A nanobody against the type IV pilus assembly protein PilZ

Target, PilZ from Rhodocyclales (possibly a single domain of the protein): MRLQTEEDDDVGTDGADQEGTAAEPRAAKGFSFDDMRLGVGDRLQVECPVATGGHRSFVRVVGYMQDTSLIVTTPTAGGKRIGLVEGDLLVVRVFSRQSAFAFRAHVLRVCRLPFEYLHLSFPTLIQGSIIRKATRVRTQLPADTGPEAAGAETVPGVLLNMSATGVLLHTKTALGDKGAAVVLRFTLKLHDVDNELTVVAEIRNVEQAIDADGIEYYYGLDFRDNVPRTRMLIRSFVYQTIIEQPRHVI

Starting nanobody (VHH): QVQLVESGGGMVQPGGSLRLSCAASGFTFSSFPLSWVRRAPGKGPEWVSTIGSNGGKTYYADSVKGRFTISRDNAKNTLYLQMNSLKPEDTALYYCARVVIITGDKFEFSYWGQGTQVTVSS

A model of the two together, with the target as the first chain:
């Protein structure tokens, strides 16, 4: 990703609160070390200096001392030790199941015994992005659905779970394959007010089950771009369920 | 491309009748509720009538109840508005709109047509 903020970065010294640059959403603070939740054995990707070949390698966390050093195994390329020296600058990347982080660190020591490891400078400026899957809640909402195509008929179905971004739809009629669009019509009840929604969604996956009465279809659907109020109503329903019926949270 | 094309407007004397049509294309017509909305000279949009996707439920503004009838033909992808006992106050540009939210008697739309002019004057 390219960081280009150029236009008015030098406008008036320290008017950081001079929000005149239109709602700059960026906070001055990054993430803390504890936000990365690193433990012994965790894998990190390090990018070594160009002078050493510019390799990207995985290393493992050996340990750390707060504000002093982060200890990792020495990176290798093709099974060979990469020739790092004290002062070398590494870019370190951390991938967890819901987050990605990056920071710069200097090699403080190159250690060879009892195994190959490095002391890295303890990171103080950590950039990150939290990637969270949307929370899903169990539902049993009747829906009318069908392919988004001229002349298509609607069929009954049931929404079995919902998130801000999608639903699981059960039908007894085939609706299409992965990538196809379907239309959904269903009602969300919020504070005793019924809101009937008509939305378009895309099939992301299809599962089938066979029983004595035939084939049943389970569609994982992602909502396509909806008007802002539709997105708000779906999100409100999910949040209402999380708060009022926590046993329905998946 | 979603398209909504209105027709059937024109000039009529008070007490007369007109039938408006809206031809729809580019989407699954039978899946969406539809509305008529009008805009009189110098005024903002005024909701007139809404019909459910299968034609069973209909909604009317108080100013047109008993005089206007909304209908749809899903086989022809066409929405209709039969306007009877027309008054000078019905003079407006009439639009067809695709509904995406119904909350009681409030409606949210995702597309509009270009409109057809209705003029009621003696």
């Amino acid at each position: 990703m390219r960081l280009q903020t150029e236009e008015d970065d030098d406008v008036g010294t320290d008017g950081a609160d001079q929000e005149g640059t239109a709602a700059e959403p960026r906070a001055a603070k990054g993430f803390s070390f504890d936000d990365m939740r690193l433990g012994v054995g965790d894998r990190l990707q390090v990018e070594c200096p160009v002078a050493t070949g510019g390799h990207r390698s995985f290393v493992r966390v050996v340990g750390y001392m707060q504000d002093t050093s982060l200890i990792v195994t020495t990176p290798t390329a093709g099974g060979k030790r990469i020739g790092l020296v004290e002062g070398d600058l590494l870019v370190v990347r951390v991938f967890s199941r819901q987050s990605a982080f990056a920071f710069r660190a200097h090699v403080l020591r190159v250690c060879r015994l009892p195994f190959e490891y490095l002391h890295l400078s303890f990171p103080t400026l950590i950039q990150g992005s939290i990637i969270r899957k949307a929370t899903r809640v169990r539902t049993q909402l009747p829906a009318d659905t069908g392919p988004e195509a001229a002349g298509a008929e609607t069929v009954p179905g049931v929404l079995l779970n919902m998130s801000a971004t999608g639903v699981l739809l059960h039908t007894k009629t085939a609706l299409g394959d992965k990538g196809a669009a379907v239309v959904l019509r269903f009602t969300l009840k919020l504070h005793d007010v019924d809101n009937e929604l008509t939305v378009v969604a895309e099939i992301r996956n299809v599962e089938q089950a066979i029983d004595a009465d035939g084939i049943e279809y389970y569609y994982g659907l992602d909502f396509r771009d909806n008007v802002p109020r539709t997105r708000m109503l779906i999100r409100s329903f999910v949040y209402q369920t999380i708060i009022e019926q926590p046993r329905h949270v998946i | 491309q979603v398209q909504l094309v209105e027709s059937g407007g024109g000039m009529v004397q008070p007490g007369g009748s007109l039938r408006l049509s809206c031809a729809a294309s580019g989407f699954t017509f039978s899946s969406f509720p539809l509305s008529w909305v009008r805009r009189a000279p110098g005024k903002g949009p005024e909701w007139v009538s809404t019909i459910g996707s299968n034609g069973g439920k209909t909604y009317y503004a108080d100013s047109v109840k008993g005089r206007f009838t909304i209908s749809r033909d899903n086989a022809k992808n066409t929405l209709y508005l039969q306007m009877n006992s027309l008054k000078p106050e019905d003079t407006a540009l009439y639009y067809c709109a695709r509904v995406v939210i119904i909350t009681g008697d409030k409606f949210e739309f995702s597309y509009w047509g270009q409109g057809t002019q209705v003029t009621v004057s003696s």

The site centres on the target's strand residues V193 to V200, with V183 and R185 nearby. It also takes in a loop around A149 and a helical patch at R229, T230 and L233. The nanobody's CDR3 pairs with the strand backbone and reaches the helix, CDR1 extends from the strands to the loop, and CDR2 meets target R185.

All structures and binding effects described here are computed, and none has been measured. Residues are numbered sequentially along each chain, without an antibody numbering scheme. Every swap is in the nanobody, and each mutant is built on and compared with the running best, initially the starting design.

1. T103→A changes a CDR3 threonine that hydrogen-bonds to target N195 and rests against it. Predicted binding is much weaker, and the model finds no reliable placement for the mutant. Alanine has no hydroxyl and less bulk, so the loss of the polar link to N195 is a likely cause. The starting design remains the running best.

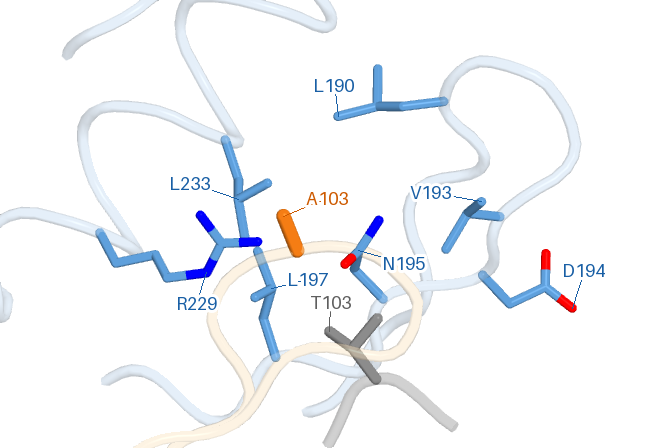
T103→A overlaid on the earlier pose, with the old side chain in gray, the new one in orange and target residues, including D194, N195 and L197, in blue. Throughout, dashed lines are the polar contacts of just the one model drawn; the text follows the consensus of the predictions, so the two can differ.

2. V100→T alters a CDR3 valine that pairs backbone to backbone with target T198 and lies against target V227. The swap is predicted to be very damaging, and no dependable binding geometry emerges. Threonine has nearly the shape of valine, with a hydroxyl in place of a methyl, which suggests that polarity is unwelcome beside V227.

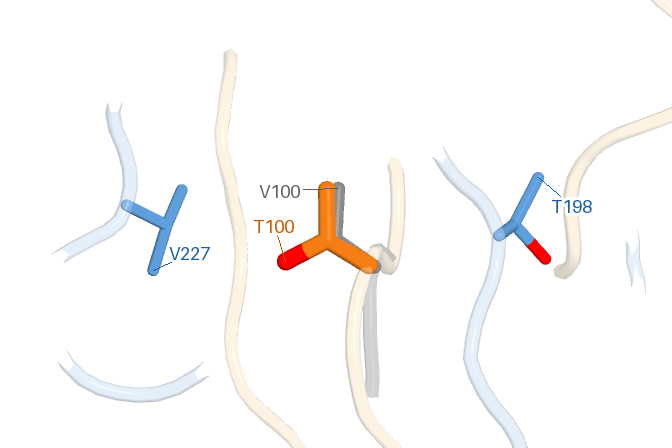
V100→T with target T198 and V227.

3. I101→R replaces the CDR3 isoleucine that sits between L197 on the target's strand and R229, T230 and L233 on its helix. By the model, this mutant is far less likely to bind, and its position on the target is uncertain. Arginine probably gives up a compact hydrophobic fit while bringing positive charge close to target R229.

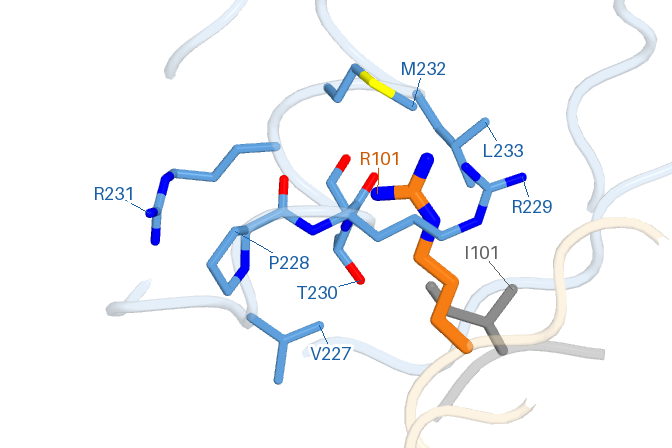
I101→R overlaid on the earlier pose, near target R229, T230 and L233.

4. S31→E is in CDR1, where the serine touches target V183 and its backbone hydrogen-bonds to target R185. Predicted binding falls sharply, leaving no well-defined complex. A glutamate might seem a natural partner for R185, but the cost of drawing a carboxylate out of water next to the nonpolar V183 may outweigh any attraction.

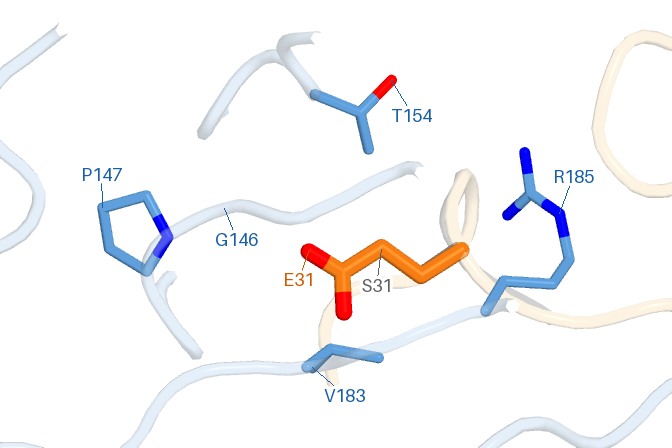
S31→E on the earlier pose, beside target T154, V183 and R185.

5. F32→T and T103→A are made together. The CDR1 phenylalanine lies against target T198, and the CDR3 threonine hydrogen-bonds to target N195. The pair is predicted to be highly damaging, and the model cannot place the nanobody with any certainty. Since T103→A is very costly alone, this mutant says little about the swap at position 32.

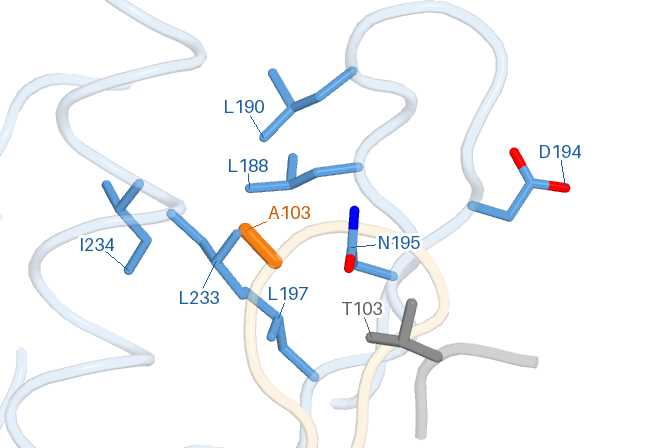
T103→A from the double mutant, overlaid on the earlier pose near target D194, N195 and L197.

6. F32→V changes only the phenylalanine that covers target T198. The model rates the mutant much less likely to bind and gives it no trustworthy pose. Valine is still hydrophobic, so nonpolar character alone seems insufficient. The ring's reach and flat surface may be needed to meet T198 or to support the shape of CDR1.

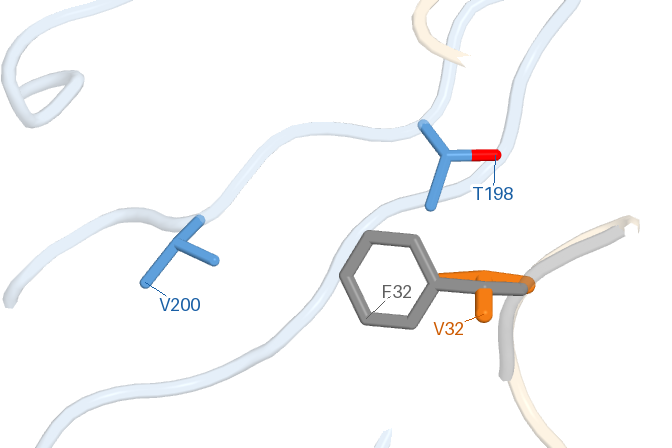
F32→V on the earlier pose, with target T198 and V200.

7. V100→Y puts a large aromatic side chain where valine meets target T198 and V227. The result is far weaker predicted binding, with no settled arrangement of the two proteins. Backbone pairing holds this position close to the target, so there is plausibly too little room for a tyrosine ring.

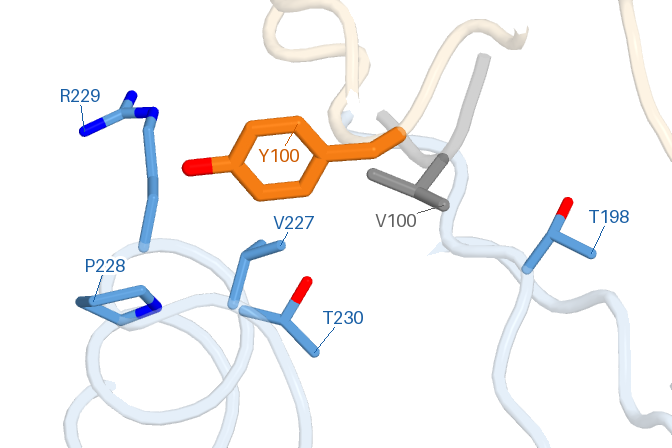
V100→Y overlaid on the earlier pose, near target T198, V227 and T230.

8. T28→N exchanges a CDR1 threonine that hydrogen-bonds to the backbone of target A149. Predicted binding is stronger, and this mutant becomes the running best. N28 hydrogen-bonds to the backbone of target P147 and A152, and it both leans on target E148 and pairs with it backbone to backbone. The asparagine amide reaches further than a threonine hydroxyl and has separate donor and acceptor groups, which probably suits a loop with exposed backbone.

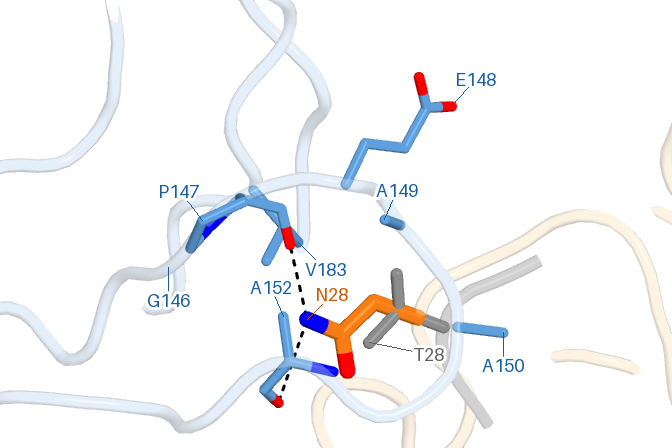
T28→N with target P147, E148, A149 and A152.

9. V100→L, made with N28 in place, adds one carbon to the residue that contacts target T198 and V227. The swap is predicted to be severely damaging, and the model offers no convincing complex. Leucine is nonpolar like valine, but it is longer and branches further from the backbone. Together with the threonine and tyrosine mutants, this suggests that both size and polarity are tightly constrained here.

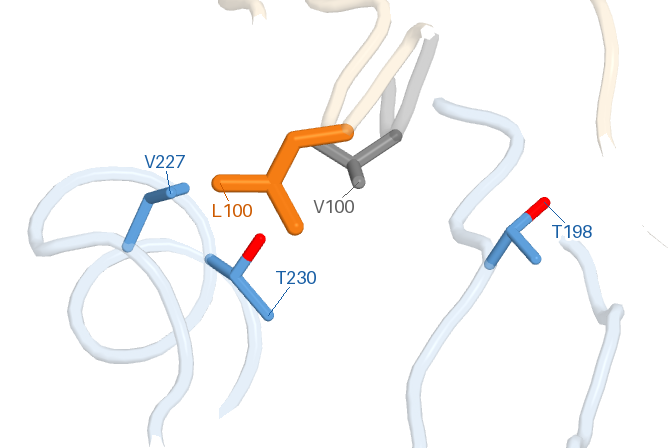
V100→L on the earlier pose, beside target T198, V227 and T230.

10. I101→T and I102→V shorten neighbouring CDR3 residues. I101 fits against target L197, R229, T230 and L233, while I102 lies along target E196 and pairs with its backbone. The double mutant is much less likely to bind, by the model. The nanobody adopts a different pose, in which T101 has no lasting contact and V102 touches target K133. Loss of the hydrophobic anchor at 101 is a plausible cause, in keeping with I101→R, but neither of these swaps is tested alone.

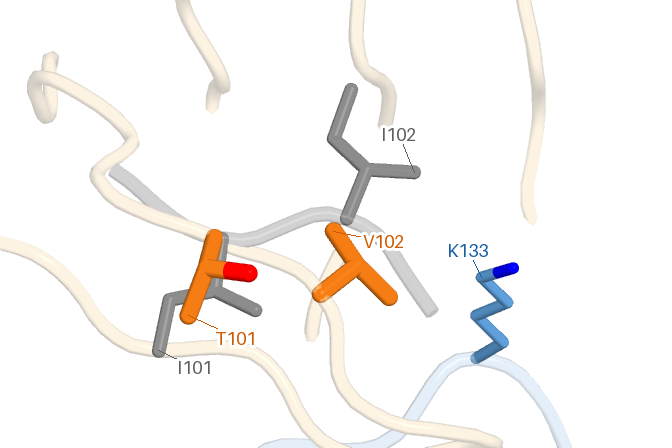
I101→T and I102→V with target K133, the earlier nanobody overlaid on the mutant's pose.

11. S31→I replaces a serine that, in the running best, hydrogen-bonds to target T154, touches target V183 and bonds through its backbone to target R185. The swap is predicted to be advantageous and is carried forward with N28. I31 keeps the backbone bond and nestles against target D144, T145, T154, V183 and R185. Covering V183 and the carbon portions of its polar neighbours apparently outweighs the lost hydroxyl bond. The contrast with glutamate suggests that added bulk here should be nonpolar.

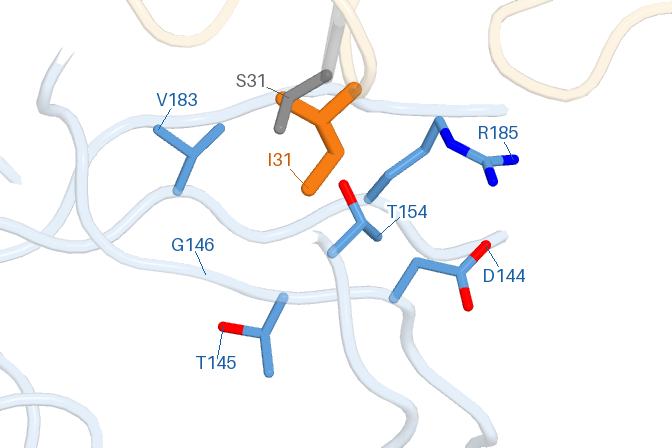
S31→I among target D144, T145, T154, V183 and R185.

12. Y111→L changes a tyrosine at the end of CDR3 that has no consistent contact with the target. The swap is predicted to be tolerated, with binding essentially unchanged, and the running best keeps its tyrosine. Leucine also makes no persistent contact, so the position probably lies outside the working interface.

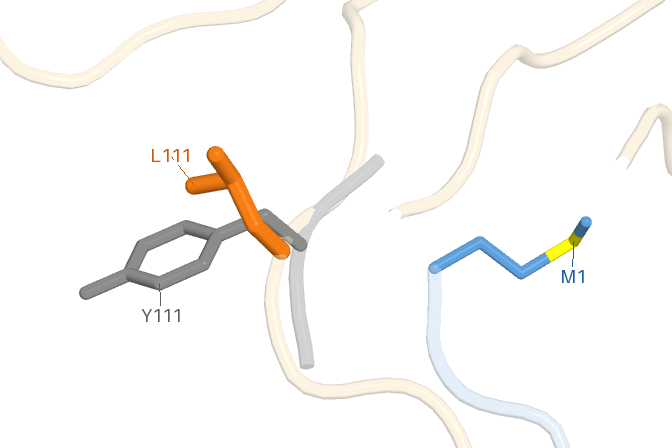
Y111→L with target M1.

13. F109→Y and S110→D alter two CDR3 residues at the rim of the interface. F109 only grazes target Q4 and V227, and S110 brushes Q4. By the model, the mutant is more likely to bind, and both swaps join the running best. Each new residue makes just a glancing contact with V227, so the contacts do not explain the gain. An effect on loop shape or overall charge is possible, and neither swap can be credited separately.

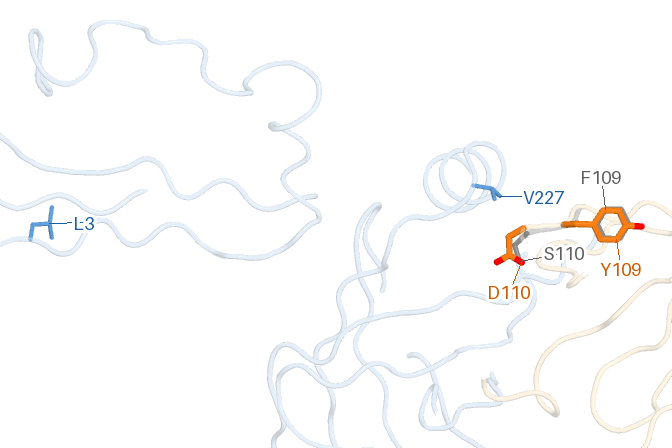
F109→Y and S110→D with target L3 and V227.

14. E108→Y replaces a CDR3 glutamate that, in the running best, lies against target R229 and forms a salt bridge with it. Predicted binding becomes far weaker, and the nanobody has no reliable pose. Tyrosine can stack on arginine in other settings, but it cannot balance the charge, so losing the salt bridge is the likely problem.

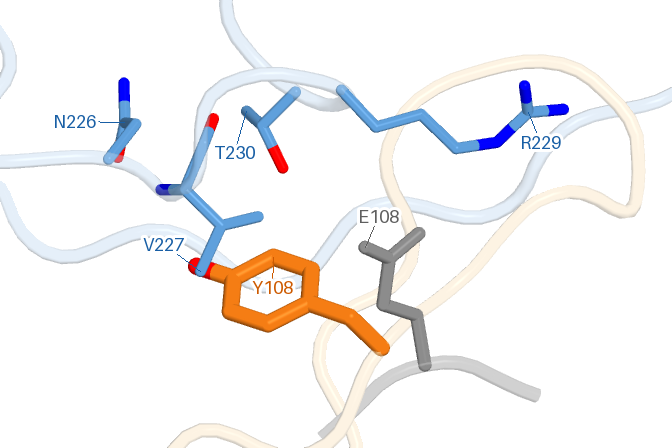
E108→Y overlaid on the earlier pose, near target V227, R229 and T230.

15. F27→H changes a CDR1 phenylalanine in faint contact with target E148, A149 and A150. The mutant's predicted binding is weaker, and F27 stays. Histidine skims the same residues, but the hydrogen bond between nanobody S30 and target T154 disappears. The phenylalanine may therefore act mainly as a support for CDR1, a role that a smaller, more polar ring fills less well.

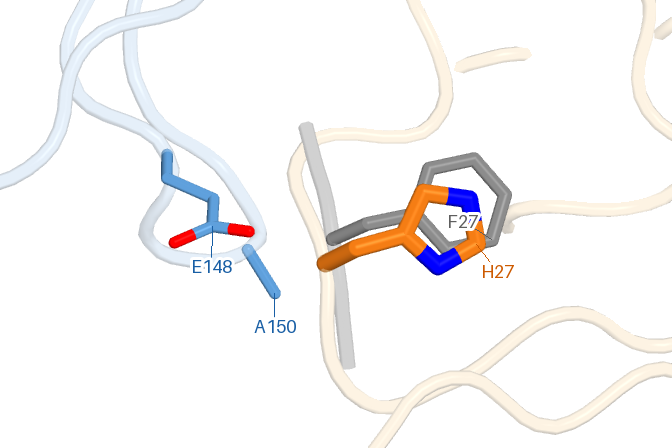
F27→H with target E148 and A150.

16. S53→R and Y109→L combine swaps in CDR2 and CDR3. S53 touches and hydrogen-bonds to target R185, whereas Y109 just reaches target V227. Together they are predicted to be very damaging. R53 forms a salt bridge with target D144 and a hydrogen bond to target T154, but it also presses its positive charge against R185, and L109 has no stable contact. Nanobody I101 gains contact with target T230. In CDR1, S30 loses its bond to T154, and I31 loses both its contact with target T145 and its backbone bond to R185. Charge repulsion and a disturbed CDR1 may outweigh the new bonds, although a share from Y109→L cannot be excluded.

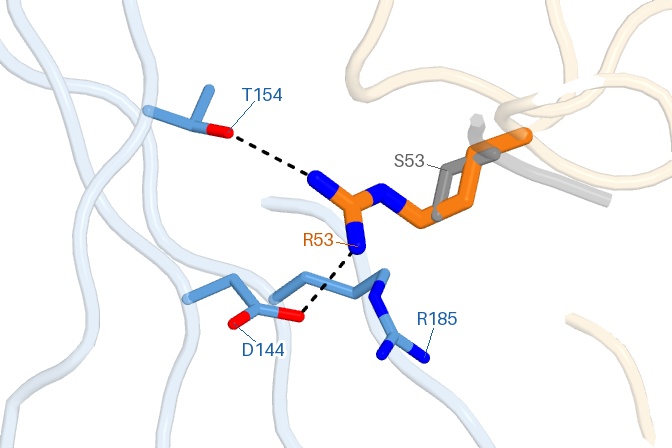
S53→R with target D144, T154 and R185.

17. V100→K puts a long, charged side chain in place of the valine that pairs with target T198 and rests on target V227. The model makes this mutant far less likely to bind, and valine is retained. K100 preserves the backbone pairing and adds a hydrogen bond to the backbone of T198, but the V227 contact is gone, and nanobody S53 no longer sits snugly against target R185. The extra bond seems a poor substitute for a small nonpolar fit, consistent with the other swaps at this position.

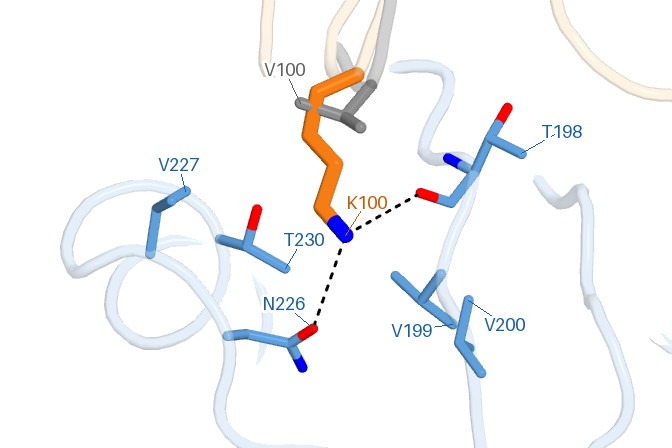
V100→K with target T198, V200, V227 and T230.

The best design overall carries T28→N, S31→I, F109→Y and S110→D, and its predicted binding is much stronger than that of the start, with a confidently modelled interface.

Final sequence: QVQLVESGGGMVQPGGSLRLSCAASGFNFSIFPLSWVRRAPGKGPEWVSTIGSNGGKTYYADSVKGRFTISRDNAKNTLYLQMNSLKPEDTALYYCARVVIITGDKFEYDYWGQGTQVTVSS

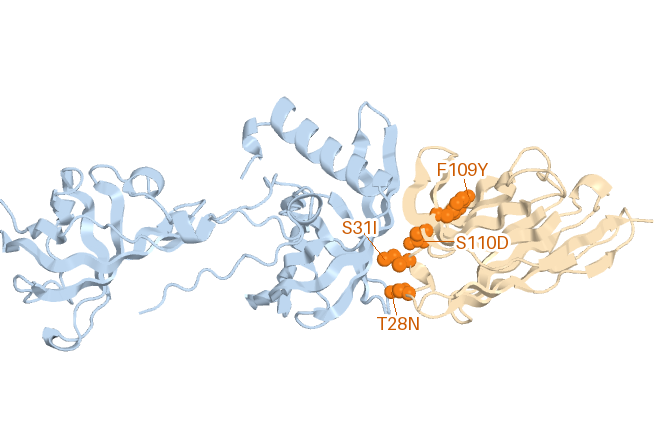
The whole final complex, with the target in pale blue, the nanobody in pale orange and the side chains that differ from the start as orange spheres.

Against this target, the predictions favor a CDR3 that pairs its backbone with target T198 and E196 through positions 100 and 102. They prefer small, nonpolar valine at 100, hydrophobic isoleucine at 101 between the target's strand and helix, a hydrogen-bonding threonine at 103 for target N195, and an acidic residue at 108 for target R229. Y109 and D110 are favored as a pair, while position 111 accepts either tyrosine or leucine.

In CDR1, the model favors an amide at 28 for the backbone of the target's loop, a branched hydrophobic residue at 31 over target V183, and phenylalanines at 27 and 32. Serines at 30 and, in CDR2, at 53 supply hydrogen bonds to target T154 and R185. The predictions argue against larger or more polar residues at 100, glutamate at 31, arginine at 101, and removing the ring at 32, the hydroxyl at 103 or the charge at 108. With less certainty, they also argue against placing positive charge beside target R185.